Biochemist: The target is a glycosyltransferase family 4 protein from Rahnella, possibly just one domain of it.

Its sequence is: MKVLHAAETIKGGVATVIDSLARYQIESSKISEIKIIAPEQDKSELSEVISPNIVTFSRNKRGVAGLYAFAKCFHHQVKTFKPDVIHLHSTFAGFVGRLIIVFFFCGKNTR

The starting minibinder, 74 residues long, is: EDFLLVNTFGDDNDLYAETNNEEAAREYLVILIESRGLDAEIKPEPYEIDGYRYTLYYAEDDRRRLMVFVRDDD

This is the structural model for those sequences.
């Protein structure tokens, strides 16, 4: 099983959740590979042991451009990594990630 | 695409997912229970929304709830 974790912002409780899941999952026999999409400036919020699994994007301080960078990275990783599980860790990541899946990766849309 | 889409809300770690891949849903829910230290077991329940049938797999303790809806129509 391959797992793609994604967050537009990694701070506080989100950082704790992602870090604990990723550290467990890299040692699990049930999981062959993980990737974590995170902003480059927030990468230090995660443990060094999972650093090889982190894929970063550059977040602009002015919001909208940051969402574009996230969406582009997310789309690319879904296409190339082909995860079995996509785990979205924030309200913004949940919204954007679902839109990308609907428009680019699910022929059925919401039905 | 046959993947499980999982979304975690807020700081209480509630999880919601909808999928037709029952094996991935159950396996990932077990992994989440183990990695998060939930004192809970997976409980299947039948569920129906707008005429579509689902099996709800969930685990909860006093503070956290993880729920996965697996669509039964495949």

What site does it occupy?

Structural biologist: A strand edge and the helices beside it. The binder's first strand, through Leu4, Val6 and Thr8, makes backbone hydrogen bonds with target Asp84, Ile86 and Leu88. Its first helix lies against target Met1, Leu21 and Tyr24. All structures and outcomes here are computed predictions, not assay measurements.

Biochemist: What does the first trial, N7D, do?

Structural biologist: Computed binding is essentially unchanged, so the swap is not kept. Asn7, in the binder's first strand, only grazes target Arg98 and its surroundings. Aspartate forms a salt bridge with that arginine, but the cost of stripping water from the charges may cancel the gain.

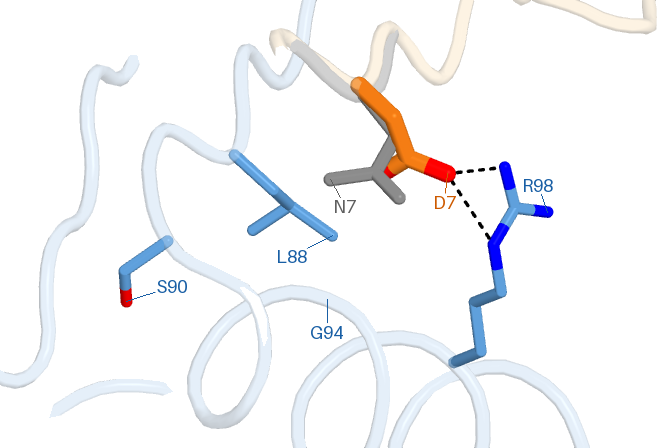
N7D near target Leu88, Ser90 and Arg98, with the old side chain gray, the new one orange and target residues blue. The close-ups each come from a single predicted structure, whose polar contacts are dashed; a bond that most other predictions lack is treated as absent in the text.

Biochemist: What about G10D, D12G and S35G together?

Structural biologist: That variant ranks higher and becomes the working design. In the binder's loop, position 10 has no stable contact either way, while Gly12 now brushes target Val17. In its helix, Gly35 gives up most of serine's packing against target Tyr24, and elsewhere binder Glu1 leaves target Phe105. These contacts don't explain the gain, and no single swap can be credited.

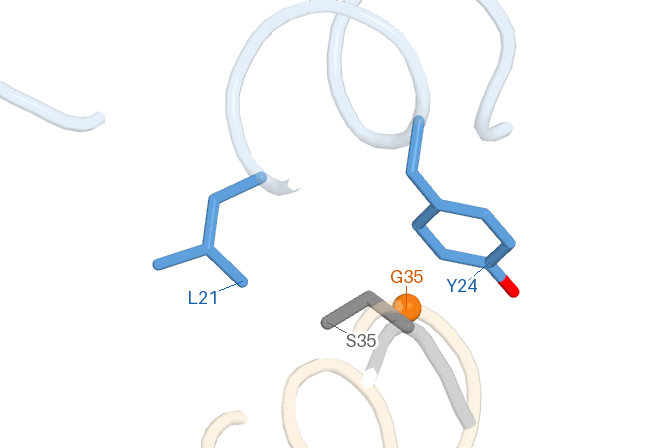
S35G beside target Leu21 and Tyr24.

Biochemist: And A24L, in the first helix?

Structural biologist: Computed binding goes up, and the swap stays. Alanine hardly reaches target Met1, whereas leucine rests against Met1, Asp84 and Val85. Binder Ile31 also picks up contact with Met1. The longer nonpolar side chain probably fills space that alanine leaves empty.

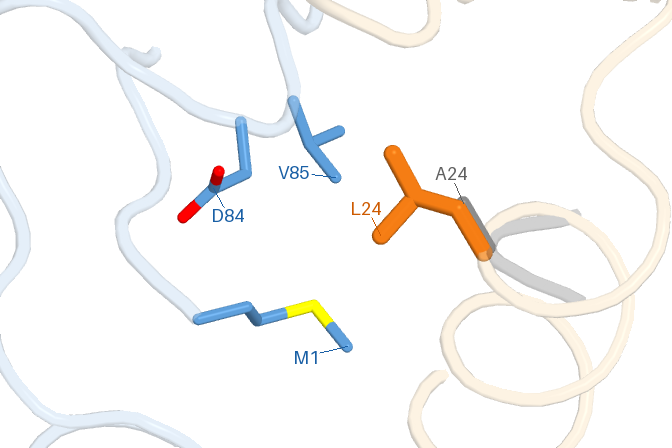
A24L with target Met1, Asp84 and Val85.

Biochemist: How does F3E fare, in the loop before the first strand?

Structural biologist: It is computed to be unfavorable, so Phe3 remains. The ring lies against target Asp84, Ile86, Ile101, Lys108 and Asn109, while glutamate only skims the area. Binder Asn7, Thr8 and Asp11 lose contacts too. A carboxylate likely sits poorly beside isoleucines and an acidic residue.

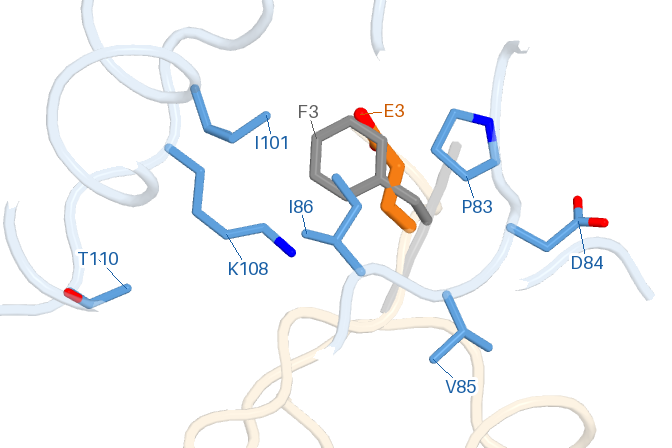
F3E near target Asp84, Ile86, Ile101 and Lys108.

Biochemist: What happens with Y28R and E34R, both in the first helix?

Structural biologist: Computed binding goes down sharply, and both are discarded. Binder Tyr28 had nestled against target Met1, Val3 and Val85 and hydrogen-bonded to Gln25 and His87, while binder Glu34 had bonded to target Tyr24. The variant cannot be placed reliably, so its contacts are unknown. Losing the aromatic ring is a plausible cause, but neither swap is isolated.

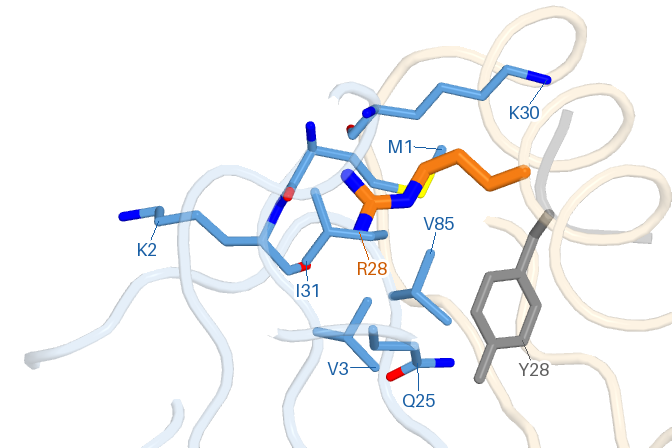
Y28R, overlaid on the earlier design's pose, with target Met1, Val3, Gln25 and Val85.

Biochemist: And the loop swaps E1D, F3I and D11E?

Structural biologist: The result ranks about level, and the working design stands. Binder position 1 loses a faint contact with target Lys108, Ile3 keeps only target Ile86, and Glu11 meets target Gly13 just as aspartate did. Binder Glu34 also stops packing against target Tyr24. Taken together, these changes seem to matter little.

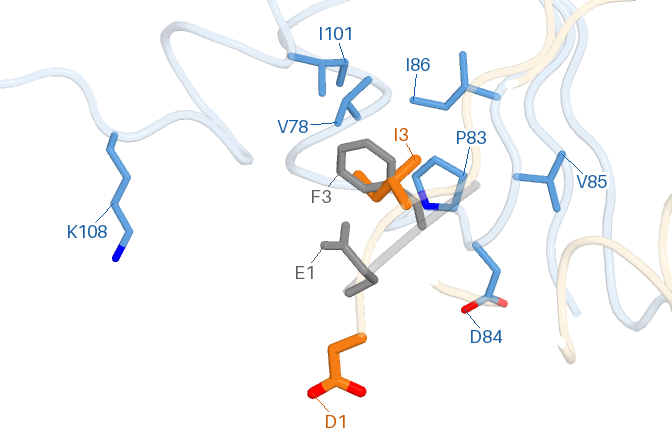
F3I and E1D with target Asp84, Ile86, Ile101 and Lys108.

Biochemist: What does F3I do alone?

Structural biologist: Computed binding holds steady, and Phe3 is retained. Isoleucine covers just target Ile86, where the ring spans a wider patch. Set beside the glutamate result, this suggests that nonpolar character matters more here than an aromatic ring.

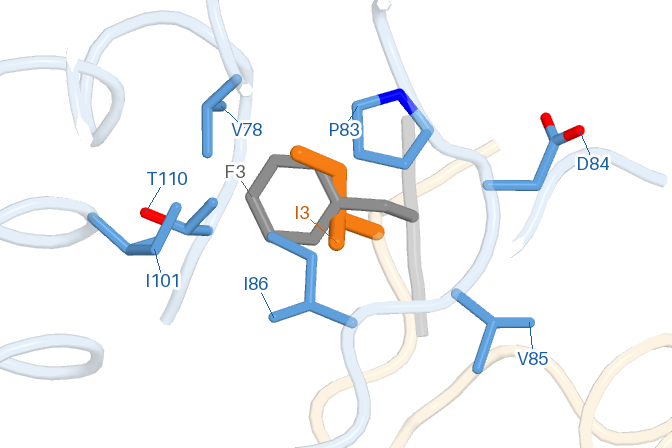
F3I near target Asp84, Val85, Ile86 and Ile101.

Biochemist: How about D11L with L15Y?

Structural biologist: The pair ranks far lower and is dropped. Beforehand, binder loop residue Asp11 sits against target Gly13, and Leu15, in the binder's second strand, lightly touches target His87. Afterward, no trustworthy arrangement emerges. Tyrosine might crowd the interface, or leucine might upset the loop, but the contacts cannot settle it.

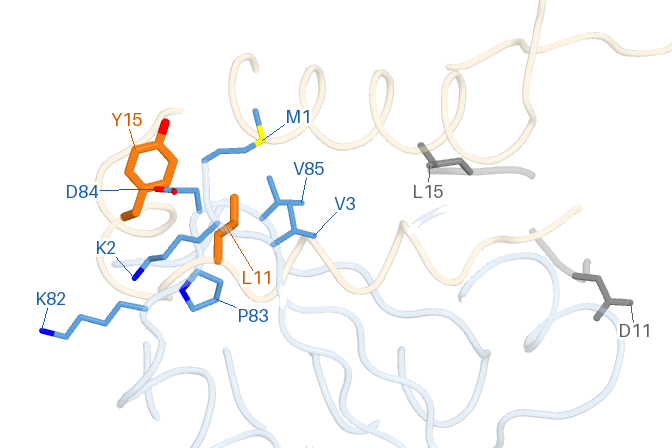
D11L and L15Y, overlaid on the earlier design's pose, with target Met1, Val3, Asp84 and Val85.

Biochemist: And F9D with L15I?

Structural biologist: This combination is computed to be favorable, and both swaps enter the working design. Binder Ile15 settles against target His87, which leucine only brushed. Loop position 9 stays marginal, trading target Thr91 for Val14 and Ser90. Binder Thr8 gains packing with target Val17 and His89 and a backbone hydrogen bond to Ser90, although binder Leu5, Thr8 and Asp11 each shed some other packing. Beta-branched isoleucine suits a strand, and the longer strand pairing may help, but the credit cannot be divided.

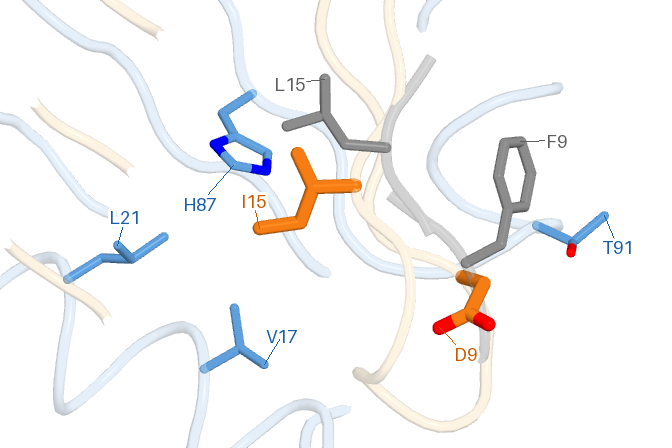
L15I and F9D with target Val17, Leu21, His87 and Thr91.

Biochemist: What comes of D2F, F3N and D10E, all in loops?

Structural biologist: Computed binding goes down a long way, so none is kept. Binder Phe2 takes over target Ile86 and Ile101, leaving Asn3 with a backbone bond to target Asp84. Binder Asp10, which by now hydrogen-bonds to target Thr91, becomes a glutamate that merely leans on Ser90, and binder Thr8 loses target Val17. The lost hydrogen bonds or the polar residue at position 3 could be responsible.

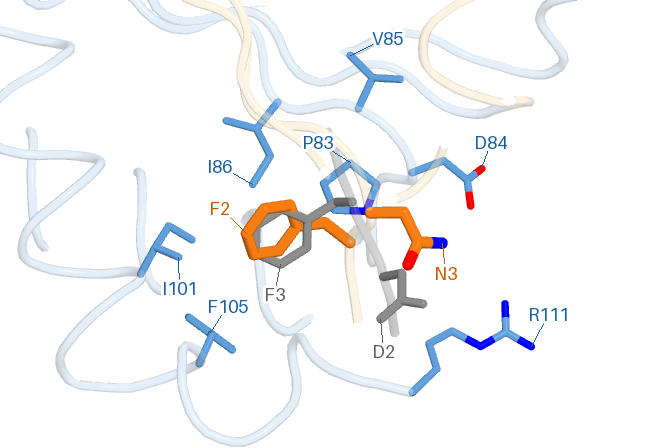
F3N and D2F near target Asp84, Ile86, Ile101 and Phe105.

Biochemist: What about E34M in the helix?

Structural biologist: The ranking hardly moves, and Glu34 stays. Methionine keeps the packing against target Tyr24 without the hydrogen bond. Binder Arg36 gains target Val17, while binder Ile31 loses target Lys30. That hydrogen bond therefore looks dispensable.

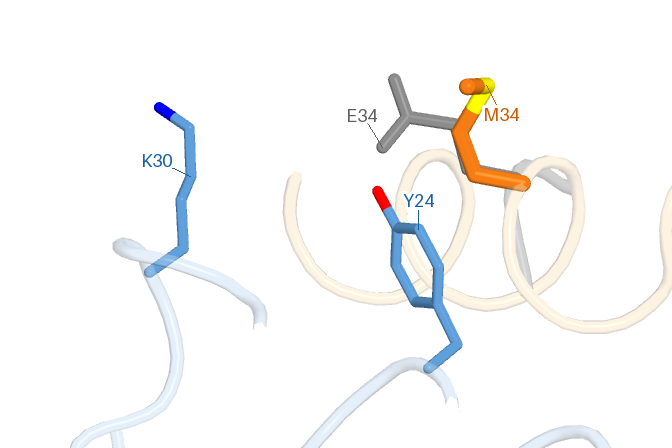
E34M beside target Tyr24 and Lys30.

Biochemist: And R36F, farther along that helix?

Structural biologist: It ranks higher and is carried forward. Arginine contacts only target Leu21, but phenylalanine spreads across Val17, Ser20 and Leu21. Binder Glu34 also gains a salt bridge with target Lys30. This largely nonpolar face of the target helix probably suits a ring better than a flexible, charged chain.

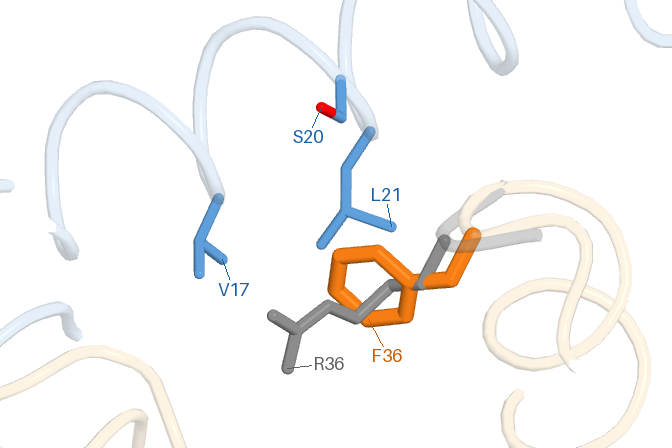
R36F with target Val17, Ser20 and Leu21.

Biochemist: How does N7D fare in this working design?

Structural biologist: Again computed binding is about the same, and Asn7 is kept. Its hydrogen bond to target Arg98 becomes a salt bridge, while binder Leu5 loses contact with that arginine. In neither background does adding the complementary charge bring a clear benefit.

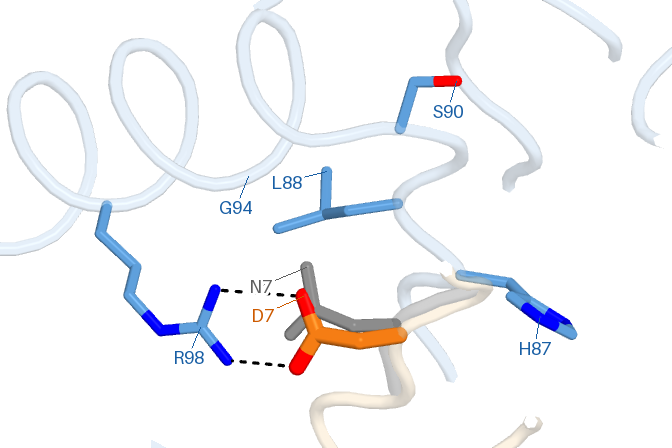
N7D near target Leu88, Gly94 and Arg98.

Biochemist: What do F3I, E22P and F36H do together?

Structural biologist: They are computed to be strongly unfavorable and are set aside. Binder Ile3 again holds only target Ile86, and binder His36 keeps target Val17 and Leu21 but loses Ser20. Binder Tyr28 gains target Met1. Position 22 has no lasting target contact, though proline could disturb the first helix. Since F3I alone was neutral earlier, suspicion falls on the proline, the more polar histidine, or both.

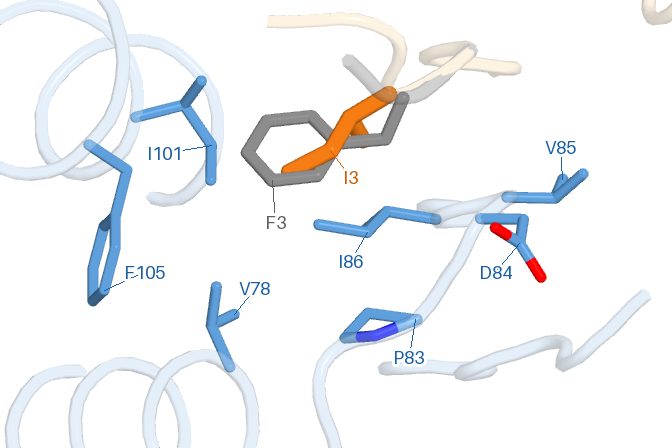
F3I with target Asp84, Ile86, Ile101 and Phe105.

Biochemist: And T8A, in the first strand?

Structural biologist: Computed binding goes down, so Thr8 stays. Alanine keeps the backbone bond to target Leu88 and packing against His89. It loses threonine's hydrogen bonds to target His87 and His89, the backbone bond to Ser90 and the contact with Val17. Binder Phe36 also slips off target Ser20. Threonine seems to fit because it offers both a hydroxyl and a methyl on a strand-favoring side chain.

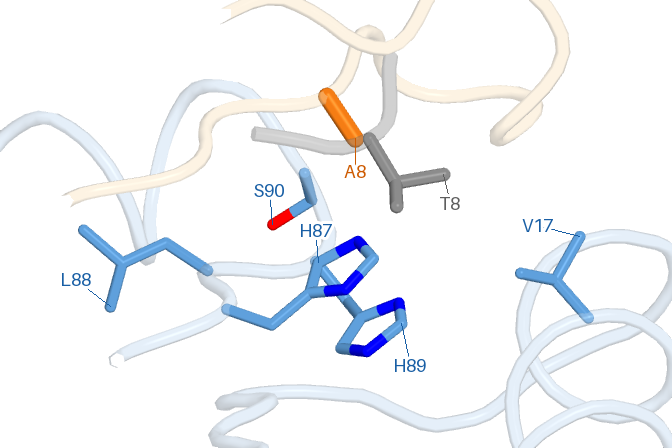
T8A among target Val17, His87, Leu88, His89 and Ser90.

Biochemist: What does G12L do in the loop?

Structural biologist: It ranks lower, and Gly12 is retained. Glycine only grazes target Gly13 and Val17, whereas leucine presses against both and Val14. Yet binder Thr8 loses target Val17 and binder Phe36 loses target Ser20, even as binder Tyr28 gains target Met1. Leucine may displace better-placed neighbors, or the loop may need glycine's flexibility.

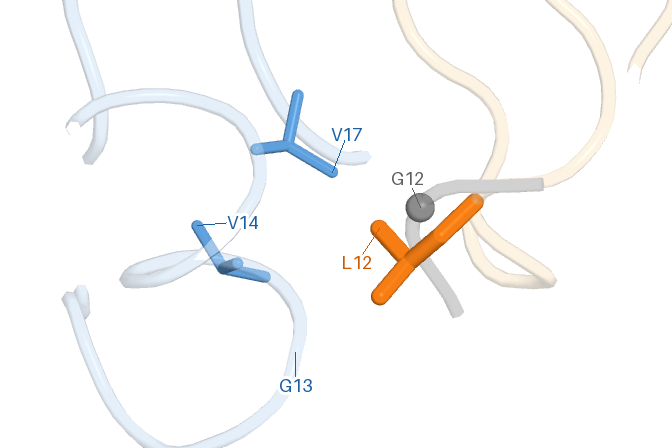
G12L beside target Gly13, Val14 and Val17.

Biochemist: Which design is best overall?

Structural biologist: The one carrying F9D, G10D, D12G, L15I, A24L, S35G and R36F. It ranks far higher than the start, and its interface is predicted with confidence.

Its sequence is: EDFLLVNTDDDGNDIYAETNNEELAREYLVILIEGFGLDAEIKPEPYEIDGYRYTLYYAEDDRRRLMVFVRDDD

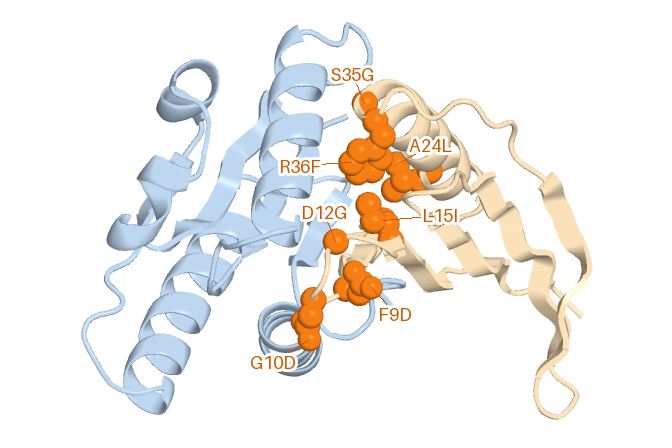
The whole final complex, with the target pale blue, the binder pale orange and side chains that differ from the start as orange spheres.

Biochemist: So what does this target want from a binder?

Structural biologist: The predictions favor a strand paired with target Asp84 through Ser90 by way of binder Leu4, Val6 and Thr8, with the threonine also hydrogen-bonding to target His87 and His89. They favor sizable nonpolar side chains around it: phenylalanine or isoleucine at binder position 3 against target Ile86, leucine at 24 against target Met1 and Val85, and phenylalanine at 36 against target Val17 and Leu21.

Binder Tyr28, Ile15 and Asp10 also look worth keeping, for aromatic contact, compact packing and hydrogen bonding respectively, though that evidence comes from combined swaps. Positions 7 and 34 tolerate aspartate and methionine, respectively, without gain. The predictions argue against an acid at position 3, trimming Thr8 to alanine, or a bulky leucine at 12, even though it touches more of the target.